The target is the UPF0235 protein CK551_01920 from Planctomycetota.

Target sequence: MPKIALHPDGLVLSIRVQPGARKNSIHGVHDGALKVSVQAAPEDGKANDAIMELLKKSLSIKRNQIEMLSGQTSRNKKILIRELKLEELAQKIHTLI

Starting antibody Fv, numbered sequentially along each chain: VH: QVQLQQSGPELVRPGASVKISCKASGYTFTSYLMNWVKQRPGQGLEWIGWISPRSGNTKYNEKFKGKATLTVDKSSSTAFMQLSSLTSEDSAVYFCATQIGRGLTYWGQGTTVTVSS VL: DIVMTQAAFSNPVTLGTSASISCRSSKSVTYSEEIILLYWYLQRPGQSPQLLIYRGSIRFSGVPDRFSGSGSGTDFALRISRVEAEDVGVYYCGQGLASPDTFGTGTKLELK

This is the structural model for those sequences.
Amino acid sequence: MPKIALHPDGLVLSIRVQPGARKNSIHGVHDGALKVSVQAAPEDGKANDAIMELLKKSLSIKRNQIEMLSGQTSRNKKILIRELKLEELAQKIHTLI
Amino acid sequence: QVQLQQSGPELVRPGASVKISCKASGYTFTSYLMNWVKQRPGQGLEWIGWISPRSGNTKYNEKFKGKATLTVDKSSSTAFMQLSSLTSEDSAVYFCATQIGRGLTYWGQGTTVTVSS
Amino acid sequence: DIVMTQAAFSNPVTLGTSASISCRSSKSVTYSEEIILLYWYLQRPGQSPQLLIYRGSIRFSGVPDRFSGSGSGTDFALRISRVEAEDVGVYYCGQGLASPDTFGTGTKLELK
């Protein structure tokens, strides 16, 4: 299971991104971070947009529940997830990995 | 300072509906979830659900689905809870409370609902 | 649902001495051994509940240091050193790990 941290506004999920991949997927955990692959190139926000859409669809949550807190230009990103309990997020992630 | 001001006590008949208000001040209303909690003597505290003023999303305790409906009015910084099809089991004090990641941090003063025939 | 269990009454205490209030959860409210989603609230007579402790042991702003929380997993305690008359009331534990949020039935602190 990836590390999930508390935030005043919700839960923080650490992700590790592989841009330029063959497909968009969530495929395990590395060093406490959820591993995420996206086809989009690493620059110009395209990878970030693809990551946010993948998380929305994979976790079955709304786009307005998801915000990138940090790592806009890094493969190591912190994602805020609002309006979800810790056990609910953990269960959703468990079904993906 | 943060203040949650609830509407006054309600005396209602079985089968009726009631709408309780909770006006927030002292913080940005859209930043935090608004929770509702029921308290009956001898029953302790029961969580009813929350509403996000930011998104309008709600989450209900299954026990209160169909009983409680949560809404907000952003322009007046006010949250509402409607209770429908009232029975004596609904006689209680109802609290609104903010959630800011640290549990229920600020609470309204409570609204007493009395259902009597 | 996670059931939170408390005794209805504490052992009566003398002003200026210590009290301890226990809470047990039906499941661990600790995620990954690091995050404790256990809260303590005080409801004084005629008042709303107020947050005392979050994350099992962290005092909320303005809460006196004579209140301390401890425990992990399923077993938790609130300790009140140097009990004062204003500490009389009902103490609730609560959990926020899983939906629905749930509370203990409350423990009334009584003075001798």

All structures and binding outcomes here are computed predictions, and none comes from an assay.

## Design 1

What does VL I35S, in CDR-L1, do to affinity for the target?

Prediction: It raises it, and this design becomes the template, the best so far, on which the next replacement is made.

VL I35 lies against target L6 and L86. Serine keeps only L6 of these but hydrogen-bonds to the backbone of target I4. Nearby, VL Y31 gains a hydrogen bond to the target P2 backbone and loses target A90, while VL L37 loses target L86. Removing a bulky, branched side chain may let the loop settle against the target's first strand.

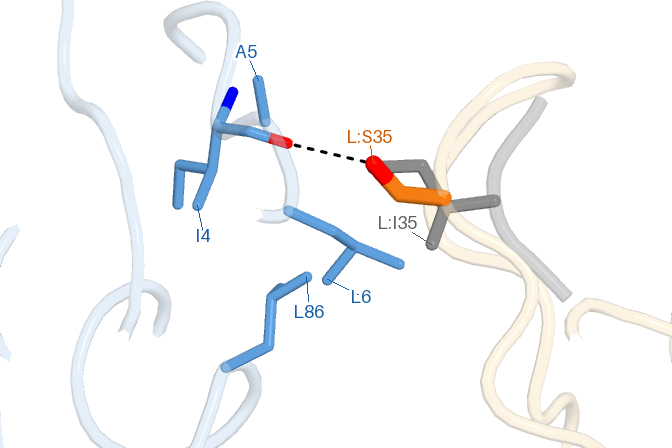
VL I35S beside target I4, A5, L6 and L86, with the old side chain gray, the new one orange and target residues blue. Only one of the repeated predictions is pictured each time, with dashes for its possible hydrogen bonds; the text follows the consensus of the predictions, so the two can differ.

## Design 2

What is the expected affinity change for VH R54L, in CDR-H2?

Prediction: A large decrease, so the template stays.

VH R54 rests against target R82, bringing two positive charges together. Leucine removes that pairing but finds no lasting contact of its own. Arginine's reach and polarity may outweigh the repulsion, though these contacts do not explain so large a loss.

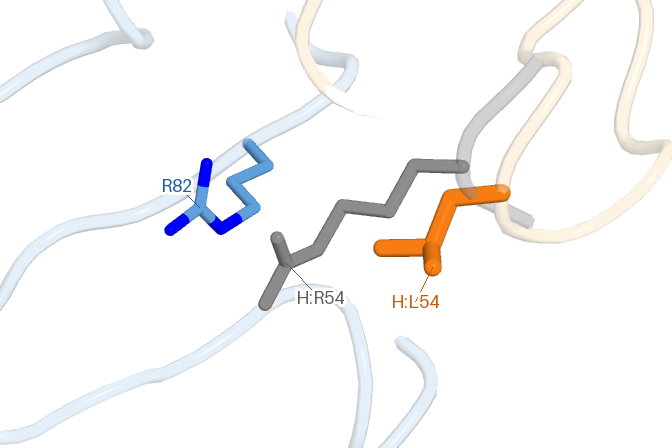
VH R54L shown with target R82.

## Design 3

How does VL R55T, in CDR-L2, fare against the target compared with the template?

Prediction: It fares about equally and is not kept.

The long VL R55 side chain lies against target L6, whereas the shorter threonine only grazes it. This contact seems to contribute little, perhaps because VL S35 and L37 also cover that leucine.

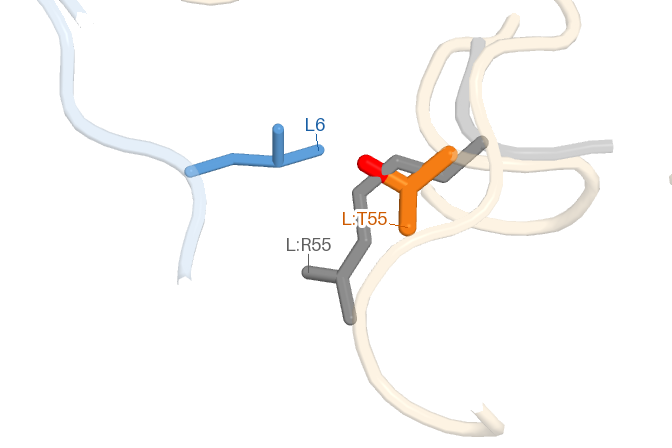
VL R55T shown with target L6.

## Design 4

Would you expect VL S99E, in CDR-L3, to help the binder engage the target?

Prediction: No, engagement seems unaffected, and serine stays.

VL S99 just brushes target K85. Glutamate makes fuller contact but forms no salt bridge. The lysine already pairs with VL D101, which may leave little for a second acid to add.

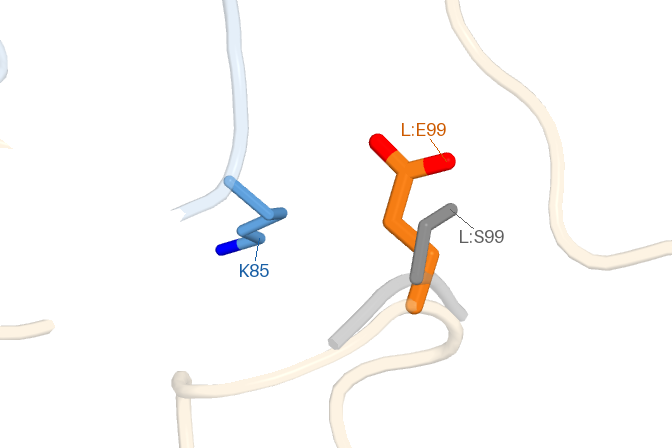
VL S99E shown with target K85.

## Design 5

Does VL Y31R, in CDR-L1, improve or worsen binding?

Prediction: It worsens it greatly, and the template is unchanged.

VL Y31 nestles against target I4 and L86 and hydrogen-bonds to the target P2 backbone. With arginine, the antibody adopts a different pose, in which VL R31 forms salt bridges with target D9 and E67 but approaches the positive target R82. A flexible, charged side chain probably cannot replace the ring on the original hydrophobic patch.

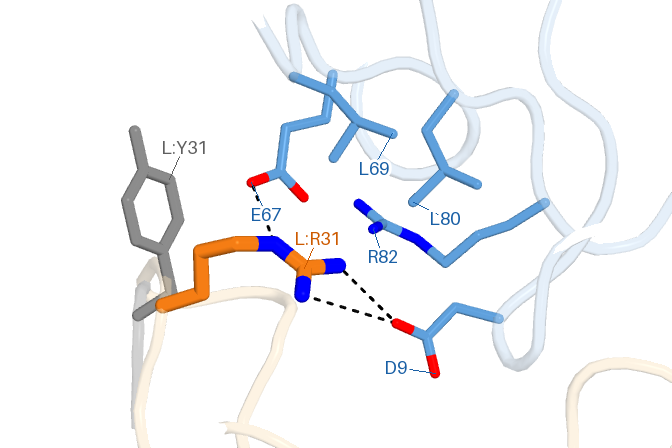
VL Y31R with target D9, E67, L69, L80 and R82, the old binder laid onto the new pose.

## Design 6

Is VL D101M, in CDR-L3, likely to strengthen binding?

Prediction: No, it probably weakens it severely, and aspartate is retained.

VL D101 forms a salt bridge with target K85, which uncharged methionine cannot do. The variant has no reliable modelled placement, so its contacts cannot be read. The charge pair may be an anchor for the whole interface.

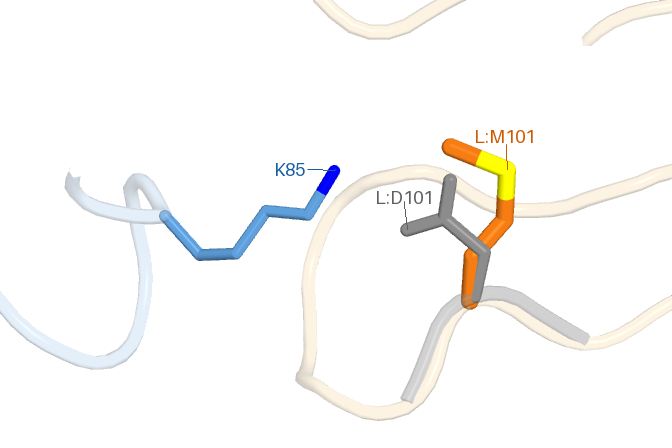
VL D101M with target K85, the variant laid onto the earlier design's pose.

## Design 7

What does VL L97F, in CDR-L3, do to affinity?

Prediction: It raises it, and this design becomes the template.

Both leucine and phenylalanine lie against target L86 and E87, on a helix, and share a backbone-to-backbone hydrogen bond with that glutamate. VL Y31 also regains contact with target A90. With the same partners before and after, the broader ring plausibly covers the surface more fully.

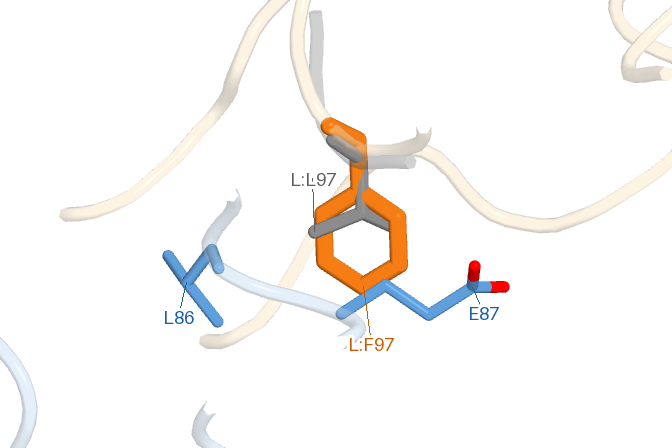
VL L97F shown with target L86 and E87.

## Design 8

What affinity change is expected from VL S35A, in CDR-L1?

Prediction: None to speak of, so serine stays.

Alanine keeps the contact with target L6 but gives up the hydrogen bond to the target I4 backbone. That bond therefore looks dispensable, suggesting that the earlier gain came mainly from removing isoleucine's bulk.

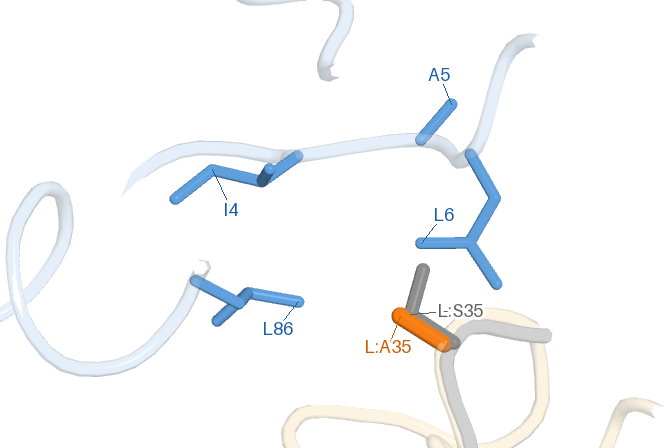
VL S35A shown with target I4, A5, L6 and L86.

## Design 9

How does VL A98Y, in CDR-L3, compare with the template?

Prediction: It fares worse and is set aside.

Tyrosine touches target E87, as alanine does, and adds no partner. Meanwhile, the salt bridge between VL K27 and target E87 disappears, as does the contact of VL Y31 with target A90. The large ring may disturb how neighboring residues meet the helix.

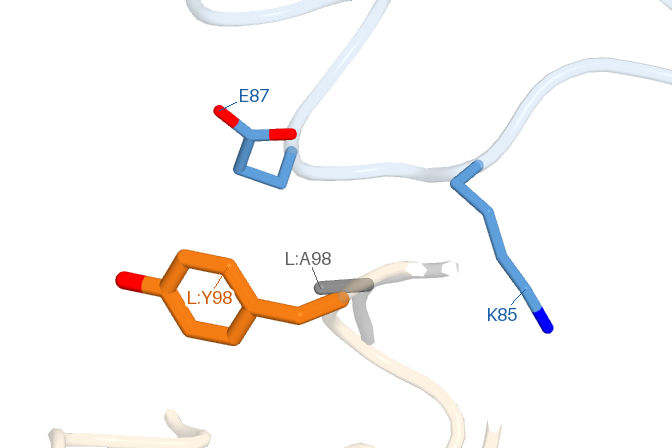
VL A98Y shown with target K85 and E87.

## Design 10

Should VL F97Y, in CDR-L3, help the binder engage the target?

Prediction: No, engagement looks much the same, and phenylalanine stays.

Tyrosine preserves the contacts with target L86 and E87 and the backbone hydrogen bond to the latter, adding another backbone bond to target L86. Its hydroxyl finds no bonding partner on the target, so the shared ring seems to be what matters.

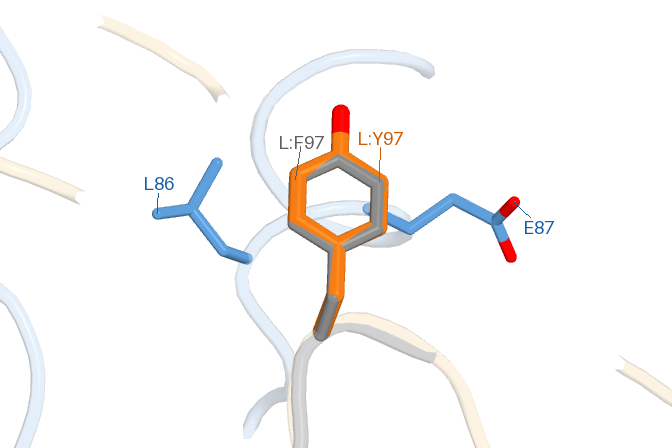
VL F97Y shown with target L86 and E87.

## Design 11

Does VH R54W, in CDR-H2, improve or worsen binding?

Prediction: It worsens it, so arginine remains.

In the current template, VH R54 is still near target R82, but it also forms a salt bridge with target E83 and a hydrogen bond to the target N64 backbone. Tryptophan leans against target N64 and R82 without either bond, and VH Y32 loses target P8. Together with the leucine result, this suggests that hydrophobic bulk is a poor substitute for arginine's polar tip.

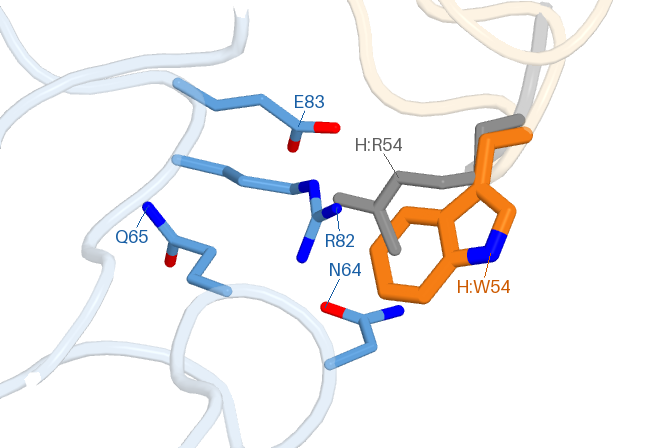
VH R54W shown with target N64, Q65, R82 and E83.

## Design 12

Is VL F97V, in CDR-L3, likely to strengthen binding?

Prediction: No, it probably weakens it sharply, and the template stands.

Valine hydrogen-bonds through its backbone to target L86 and E87 and still touches L86, but it loses phenylalanine's snug contact with E87. VL Y31 also loses target A90, and VL S35 loses target L6. Valine appears too short for this surface, and backbone bonds do not compensate.

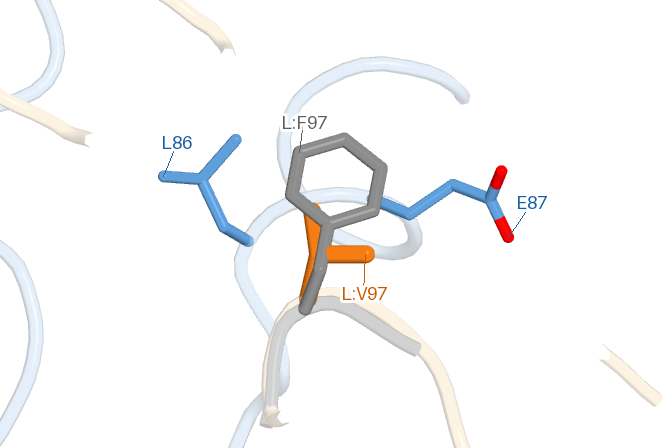
VL F97V shown with target L86 and E87.

## Design 13

What does VL Y31T, in CDR-L1, do to affinity?

Prediction: It lowers it greatly, so tyrosine stays.

VL Y31 spans target I4, L86 and A90 while hydrogen-bonding to the target P2 backbone. Threonine retains only target L86. It too has a hydroxyl, but apparently lacks the reach and flat surface needed to bridge strand and helix.

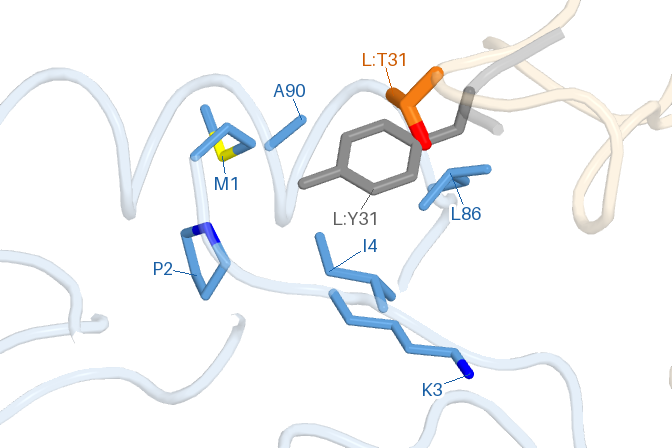
VL Y31T shown with target M1, P2, K3, I4, L86 and A90.

## Design 14

What is the expected affinity change for VH R102Q, in CDR-H3?

Prediction: An increase, making this design the template.

VH R102 has no consistent partner on the target. Glutamine settles against target L6 and hydrogen-bonds to the backbone of target G10, while VL F97 gains a backbone bond to target L86. A shorter, neutral amide seems better suited to a spot where a hydrophobic side chain adjoins available loop backbone.

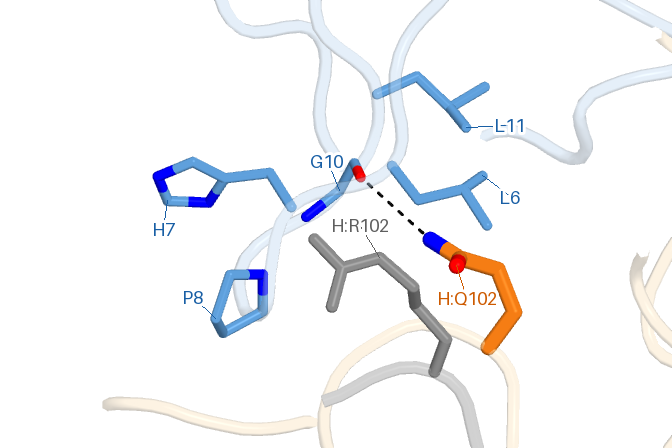
VH R102Q shown with target L6, H7, P8, G10 and L11.

## Design 15

How does VH G101F, in CDR-H3, fare compared with the template?

Prediction: About equally, and glycine is retained.

Phenylalanine keeps glycine's backbone hydrogen bond with target P8 and adds contact with target L6, H7 and P8. VH Y32, S52 and Q102 gain close contact with target D9, E83 and L11, respectively. However, VH Q102 loses its bond to target G10, VL S35 loses target L6, and VL F97 loses its backbone bond to target L86. The gains and losses may simply cancel.

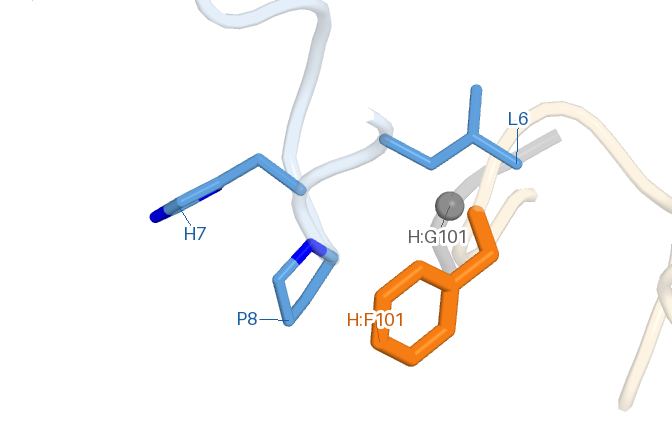
VH G101F shown with target L6, H7 and P8.

## Design 16

Would you expect VL S35N, in CDR-L1, to help engagement?

Prediction: No, it appears to make little difference, and serine stays.

Like serine, asparagine hydrogen-bonds to the target I4 backbone and touches target L6. It also reaches target L86, without evident benefit. The position seems to accept several compact side chains.

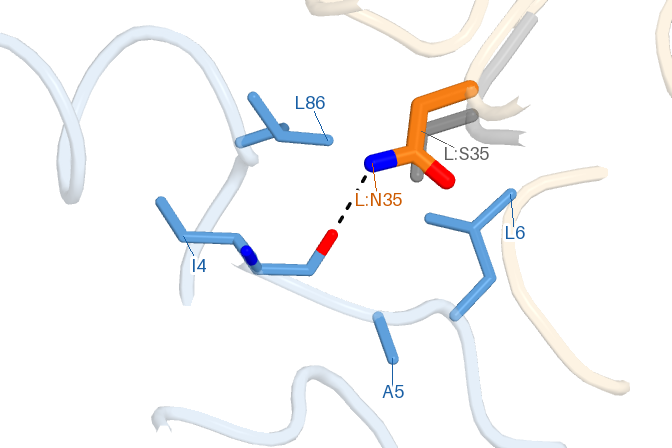
VL S35N shown with target I4, A5, L6 and L86.

## Design 17

With VH Q102 now in the template, does VL A98Y improve or worsen binding?

Prediction: It worsens it again and is not kept.

Tyrosine once more touches only target E87, as alanine does. This time the casualty is the backbone hydrogen bond between VL F97 and target L86. The lost contacts differ between the two templates, but both results suggest crowding beside the helix.

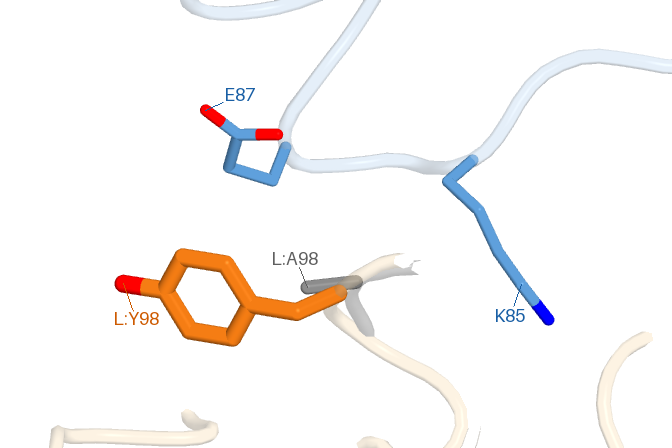
VL A98Y in the later template, shown with target K85 and E87.

## The overall best

Design 14 carries VL I35S, VL L97F and VH R102Q. It is predicted to bind far better than the starting antibody, and its interface is modelled with confidence.

Final sequence: VH: QVQLQQSGPELVRPGASVKISCKASGYTFTSYLMNWVKQRPGQGLEWIGWISPRSGNTKYNEKFKGKATLTVDKSSSTAFMQLSSLTSEDSAVYFCATQIGQGLTYWGQGTTVTVSS VL: DIVMTQAAFSNPVTLGTSASISCRSSKSVTYSEESILLYWYLQRPGQSPQLLIYRGSIRFSGVPDRFSGSGSGTDFALRISRVEAEDVGVYYCGQGFASPDTFGTGTKLELK

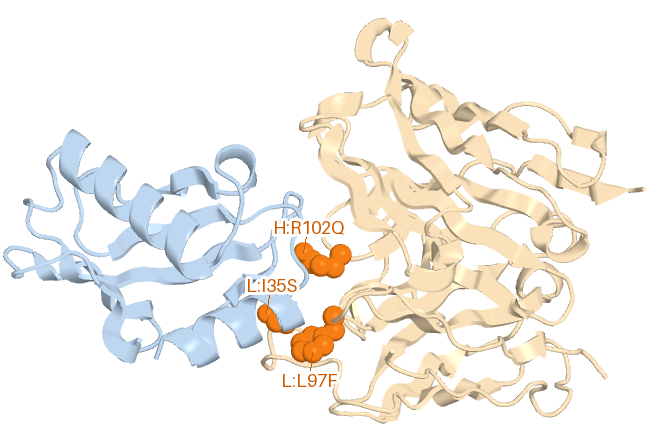
The whole final complex, with the target pale blue, the binder pale orange and side chains that differ from the start as orange spheres.

## What this target wants

The predictions favor aromatic rings against the target's hydrophobic strand and helix surfaces: tyrosine at VL 31, spanning target I4, L86 and A90, and phenylalanine or tyrosine at VL 97, over target L86 and E87. Nearby, they favor alanine over tyrosine at VL 98, and serine, alanine or asparagine over isoleucine at VL 35.

Among polar contacts, they favor aspartate at VL 101 for target K85, arginine at VH 54 for target E83 and the N64 backbone, and glutamine at VH 102 for target L6 and the G10 backbone. VH S52, S55 and N57 also hydrogen-bond to target E83, and VH K59, VL K27 and VL E34 pair with target E88, E87 and K3, respectively, though these positions are untested.

VL 55, VL 99 and VH 101 each tolerate the one replacement tried. The predictions argue against removing the rings at VL 31 and 97, enlarging VL 98 to tyrosine, or making VH 54 or VL 101 hydrophobic. Extra contacts alone do not ensure stronger predicted binding.